# Shaping a helical minibinder against an anti-sigma factor antagonist

The target, an anti-sigma factor antagonist from the Terrabacteria group (possibly a single domain): MKSPVKVPEIALFEPNGYITAANVLEFQEQLTNLVNRSRSITFLVDMSRVEFLDSAGLMALVTAFRLAQSQEKSFNICSISPSVKIIFELTQLDRVLSIFPSRADFDAVITLPQAA

The starting binder: PTEEELEEEYLRQMRPLERRYGRLLEAARRKGERGREEVARLEREFDARAMPIVIPYARRLVAKMLQ

The site combines nonpolar helical residues of the target, including M59, I87, L90, L93 and V96, with its charged R66 and loop residues such as T20, A21 and D54. The binder's second helix makes most of the contacts, with a few from its first.

Every structure and outcome here comes from a prediction, and none from a laboratory measurement. Each variant carries one replacement in the binder and is compared with the baseline, the best design up to that point.

## A58K

What happens when lysine replaces A58, which sits in the second helix against target T91 and L93?

Predicted affinity falls sharply, and the binder cannot be placed on the target with confidence. A long, charged side chain probably does not fit the space that alanine's methyl group occupies.

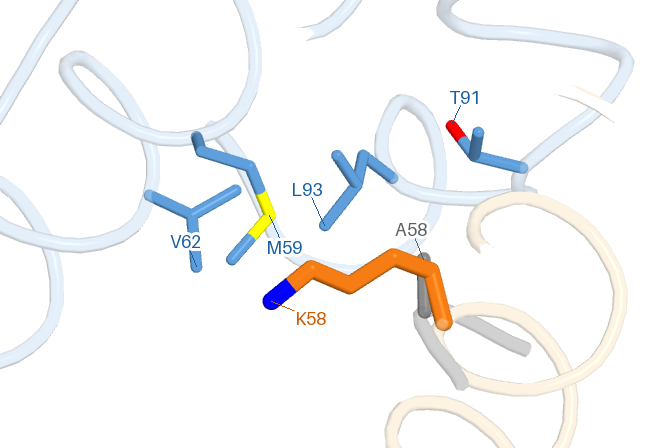
A58K beside target M59, V62, T91 and L93, with the old side chain gray, the new one orange and target residues blue. Here and below, any dashes link polar atoms that lie close in one sampled model; the description keeps to bonds found in a majority of the models.

## D47N

The binder's D47, in the second helix, hydrogen-bonds to target S55, including its backbone, and touches the like-charged target D54. How does neutral asparagine compare?

It comes out behind in the prediction. N47 keeps the S55 bonds and removes the apparent repulsion, so the local chemistry offers little explanation. Contact with D54 is lost, as is a distant salt bridge from binder E7 to target R66.

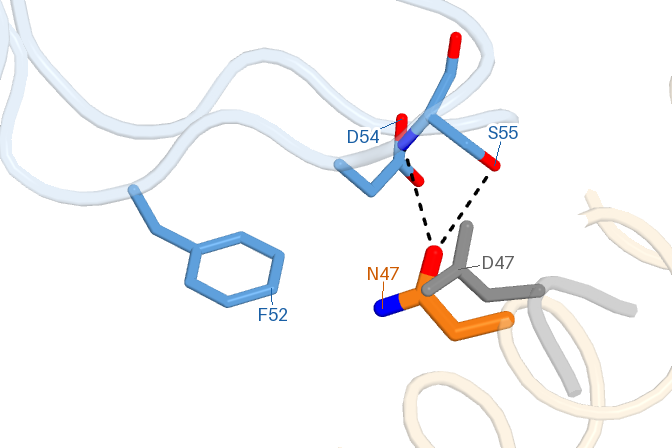
D47N with target F52, D54 and S55.

## R59L

Second-helix R59 lies against target T91 and Q92 and hydrogen-bonds to the backbone of target L90. What does leucine do here?

Predicted affinity holds steady, and the baseline stays. L59 gives up the hydrogen bond but still covers T91 and Q92, suggesting that arginine's carbon stem matters more than its charged tip.

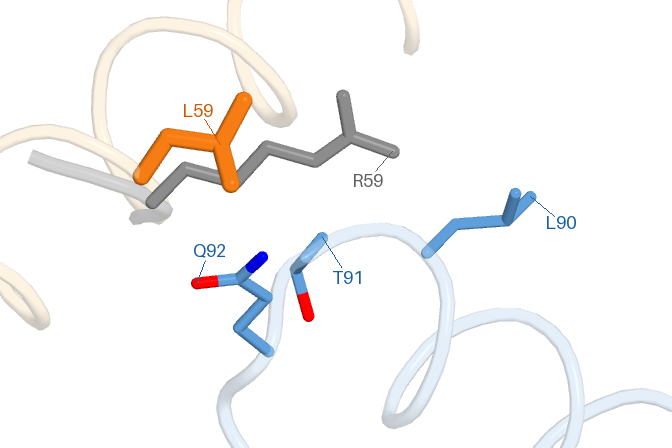
R59L with target L90, T91 and Q92.

## R59S

And if serine replaces the same arginine, alongside target L90, T91 and Q92?

This is expected to reduce affinity. S59 only grazes L90 and T91. Since leucine is tolerated without the hydrogen bond, the likely problem is that serine is too short to cover this surface.

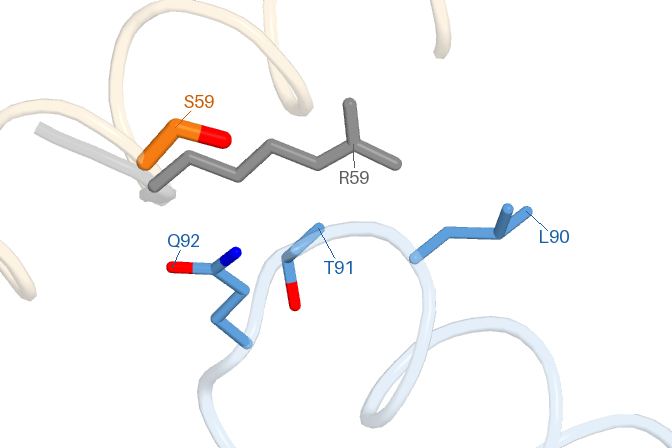
R59S with target L90, T91 and Q92.

## Y57L

In the second helix, Y57 rests on target M59 and hydrogen-bonds to target R66. How does leucine fare in its place?

The variant falls behind in the prediction. L57 makes no lasting contact with the target, and neighboring binder A58 loses touch with target L93. That local disturbance may contribute, but it does not establish that tyrosine is required.

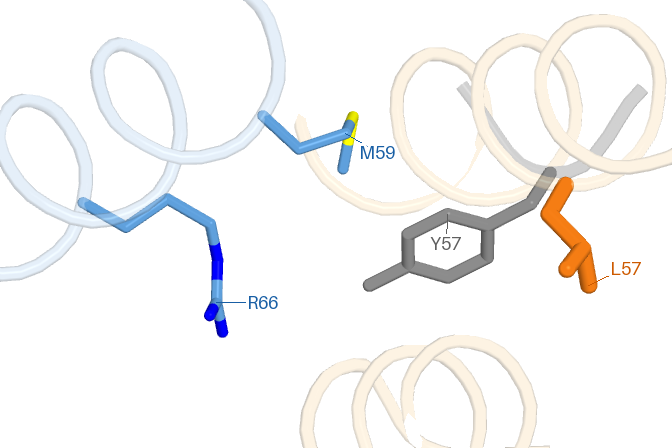
Y57L with target M59 and R66.

## V62M

What follows when methionine replaces the binder's V62, nestled among target Q92, L93 and V96 near the end of the second helix?

Predicted affinity drops. M62 reaches the same residues, but binder M51, A58 and M65 lose contact with target I87, L93 and V96, respectively. The longer side chain may nudge the helix out of its seat.

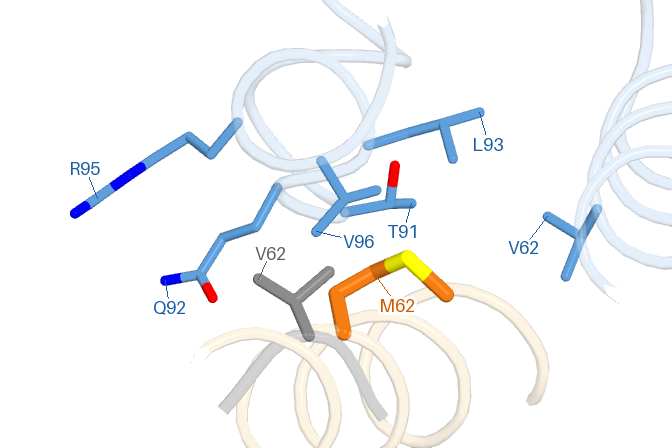
V62M with surrounding target residues, including Q92, L93 and V96.

## V62L

How does leucine compare with that valine against target Q92, L93 and V96?

It comes out far behind in the prediction. L62 retains only V96, while binder R59 loses target T91 and binder L66 loses target R95. Both replacements are hydrophobic, so the pocket appears to select for valine's compact shape.

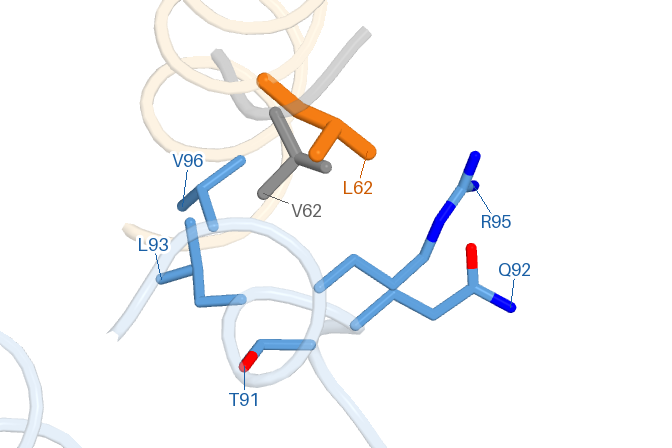
V62L with target T91, Q92, L93, R95 and V96.

## A58R

What does arginine do in place of the binder's A58, next to target T91 and L93?

A large loss of affinity is predicted. R58 touches target M59, V62 and T91, but leaves L93 and brings positive charge near target R66, which loses its bonds to binder E7 and Y57. Crowding and unfavorable charge could explain both this result and that for lysine.

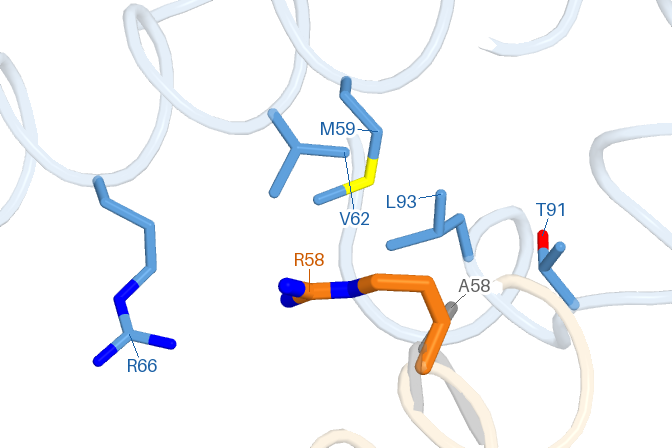
A58R with target M59, V62, R66, T91 and L93.

## L61E

Second-helix L61 leans against target R66. What is the effect of putting glutamate there?

The replacement is expected to reduce affinity. E61 still touches R66 and forms a salt bridge with it, but binder E3 loses its own bridge to that arginine. Trading one ion pair for another probably does not repay the loss of leucine's nonpolar surface.

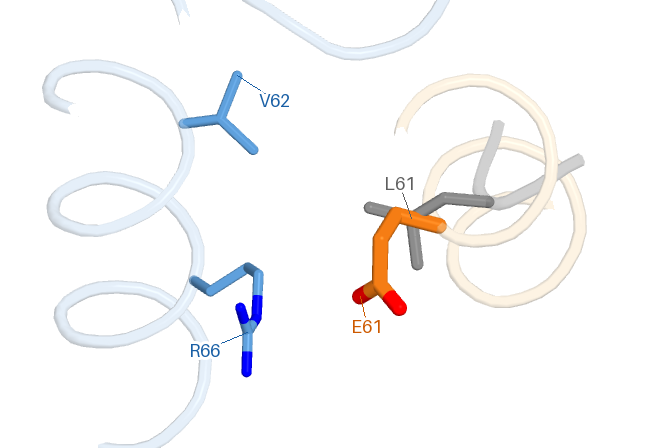
L61E with target V62 and R66.

## E3Q

Near the start of the first helix, E3 forms a salt bridge with target R66. What if it becomes glutamine?

Predicted affinity is essentially unchanged, and the baseline is kept. Q3 merely brushes R66. The bridge seems dispensable, perhaps because binder E7 also pairs with that arginine.

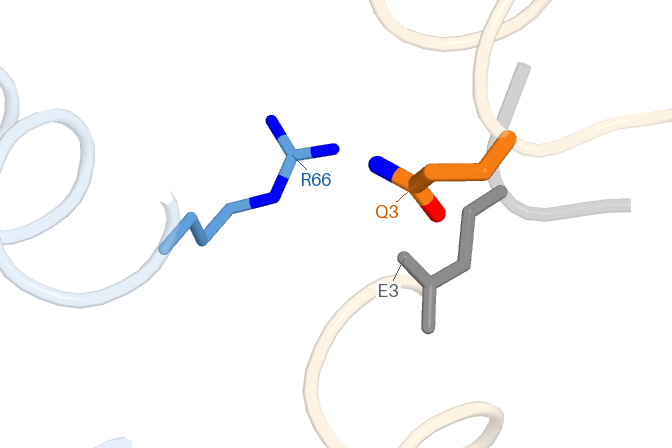
E3Q with target R66.

## D47F

How does phenylalanine compare with the binder's D47, which touches target D54 and hydrogen-bonds to target S55?

The prediction puts it behind. F47 finds target I87 but cannot make the S55 hydrogen bonds, and binder F46 loses target A21. The new hydrophobic contact apparently does not make up for abandoning aspartate's polar niche.

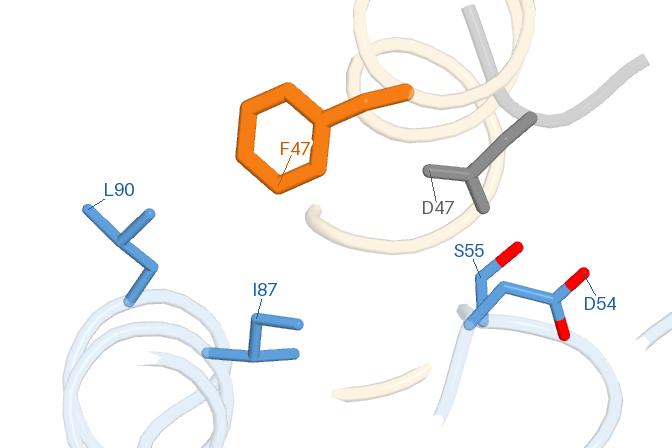
D47F with target D54, S55, I87 and L90.

## L25I

First-helix L25 touches A21 in a target loop. What changes with isoleucine?

Predicted affinity hardly moves, so leucine stays. I25 meets target A22 instead, and exchanging one small nonpolar contact for another seems to be an even trade.

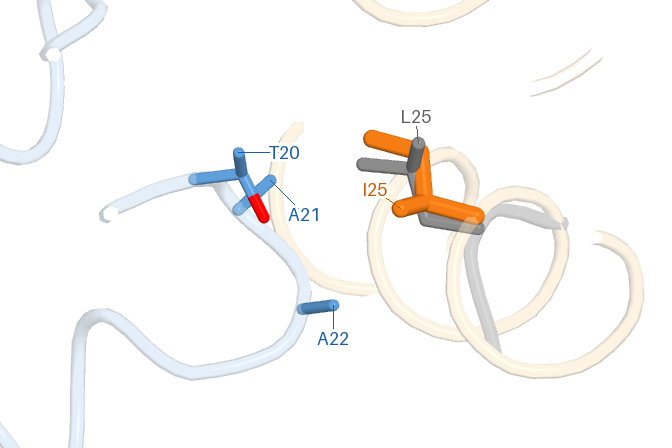
L25I with target T20, A21 and A22, the old binder overlaid on the new pose.

## M65F

At the end of the second helix, the binder's M65 contacts the target's F65 and V96. How does an aromatic ring do here?

The variant draws level in the prediction and is not carried forward. The new phenylalanine keeps both partners and adds target Q69. This position seems to accept either large hydrophobic side chain.

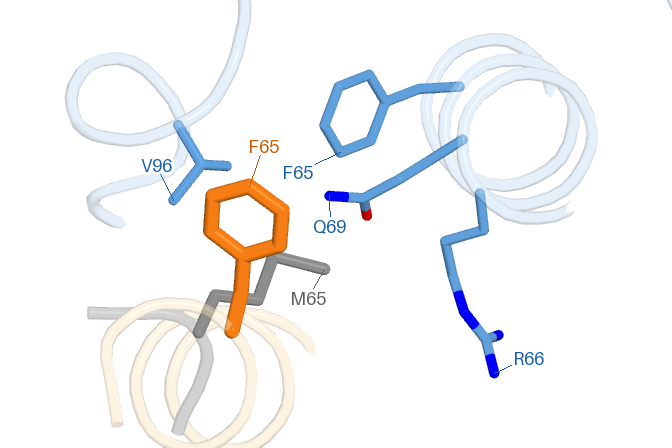
Binder M65F with target F65, R66, Q69 and V96.

## L61A

What happens when the binder's L61, lying against target R66, shrinks to alanine?

Predicted affinity falls. A61 no longer holds any contact with the target, and binder A58 slips away from target L93. Together with the glutamate variant, this suggests that the position needs both reach and nonpolar character.

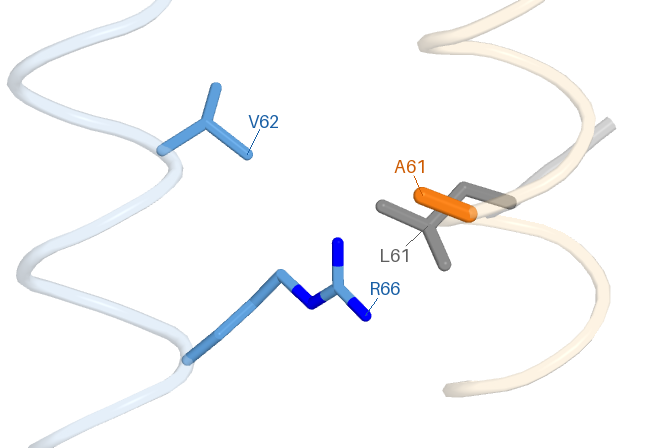
L61A with target V62 and R66.

## R29Y

R29, in the first helix, makes only glancing contact with target A22. What does tyrosine do there?

This variant comes out ahead in the prediction and becomes the baseline. Y29 lies against A22 and hydrogen-bonds to target T20, although the links from binder E7 to target R66 and from binder E43 to T20 disappear. A rigid ring with a hydroxyl group probably suits this loop better than a flexible, charged chain.

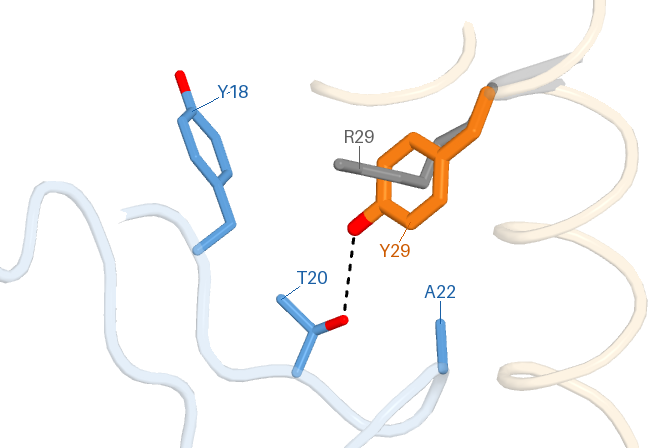
R29Y with target Y18, T20 and A22, the old binder overlaid on the new pose.

## Y57E

With Y29 in place, how does glutamate compare with binder Y57, which touches target M59 and hydrogen-bonds to target R66?

No real change in affinity is expected, and tyrosine is retained. E57 scarcely reaches M59, while binder E7 takes over the R66 salt bridge from E3. Tyrosine's contacts thus seem expendable here. The contacts do not explain why leucine fares worse, though it is tested on a different baseline.

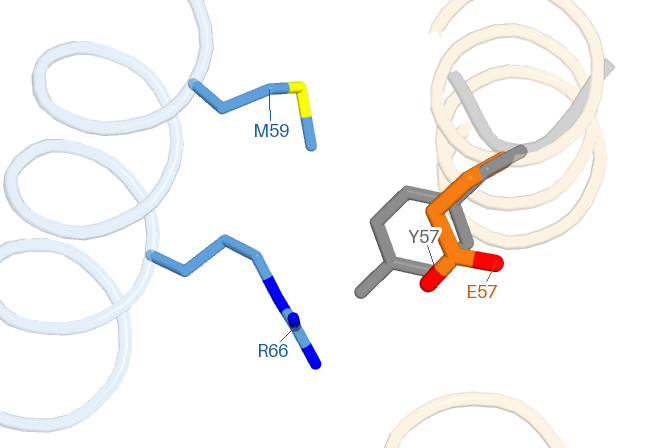
Y57E with target M59 and R66.

## M51F

In the current baseline, second-helix M51 touches target I87. What is the result of replacing it with phenylalanine?

The replacement is expected to enhance affinity, and the baseline becomes R29Y/M51F. F51 contacts both I87 and target S55. Its broad, rigid ring likely covers this patch more fully than methionine does.

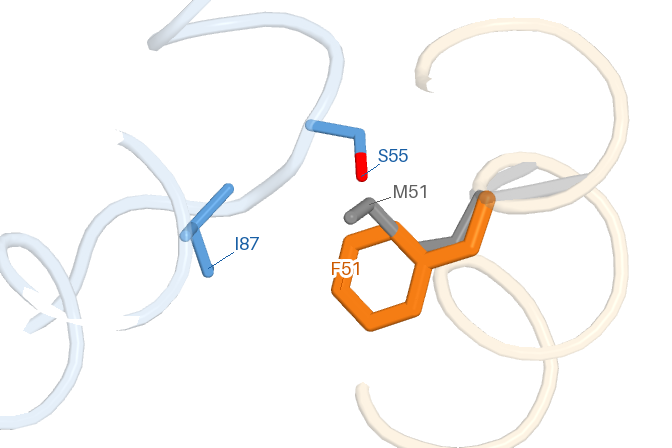
M51F with target S55 and I87.

## E37A

E37, early in the second helix, has no persistent contact with the target. What does alanine change?

The prediction shows a tie, and the baseline stands. A37 also stays clear of the target, as one would expect of a position outside the interface.

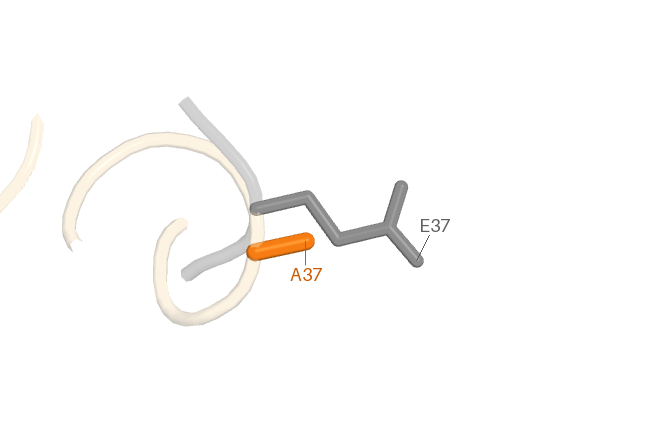
E37A, with no target residue near enough to be drawn.

## Y29R

Binder Y29 now touches target Y18 and A22 and hydrogen-bonds to target T20. What happens if it returns to arginine while F51 remains?

Predicted affinity falls, so tyrosine stays. R29 only skims those loop residues. The reversal supports the inference that tyrosine makes its own contribution, with either methionine or phenylalanine at position 51.

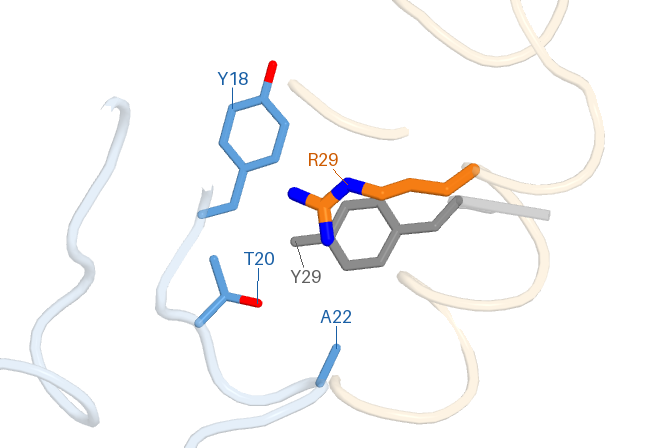
Y29R with target Y18, T20 and A22.

## The resulting design

The best design overall is R29Y/M51F: PTEEELEEEYLRQMRPLERRYGRLLEAAYRKGERGREEVARLEREFDARAFPIVIPYARRLVAKMLQ

It comes out far ahead of the starting binder in the prediction, and its interface is modelled with confidence.

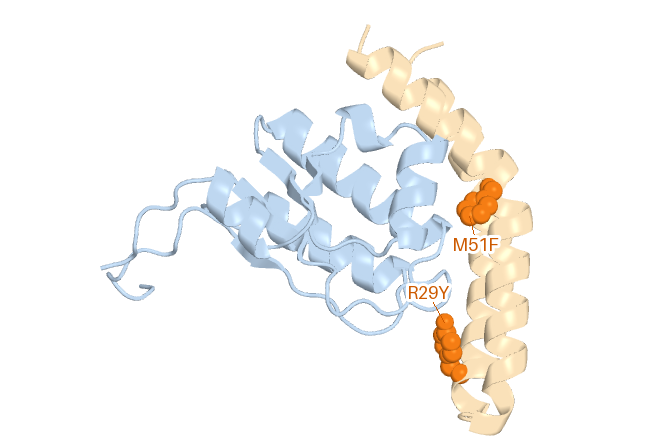
The final complex, with the target pale blue, the binder pale orange and the side chains changed from the start as orange spheres.

## What this target wants from a binder

The predictions favor a close-fitting second helix, with small side chains where it meets target T91, L93 and V96. That means alanine at binder position 58, avoiding long cationic residues, and valine at 62, avoiding leucine and methionine. Nearby they favor more bulk: arginine or leucine over serine at 59, and leucine over alanine or glutamate at 61.

Aromatic rings are favored at binder position 51, against target S55 and I87, and at 29, where tyrosine both covers the target's Y18 to A22 loop and hydrogen-bonds to T20. At binder position 47, aspartate is preferred to asparagine or phenylalanine despite the neighboring target D54.

Binder positions 3, 25, 37 and 65 tolerate the replacements tried, and 57 accepts glutamate, though leucine is disfavored. Binder Y10, F46, V54 and L66 also make contacts but are untested. Overall, the predictions favor side chains that match the available space, and show no gain from simply adding a salt bridge or removing a like-charge pair.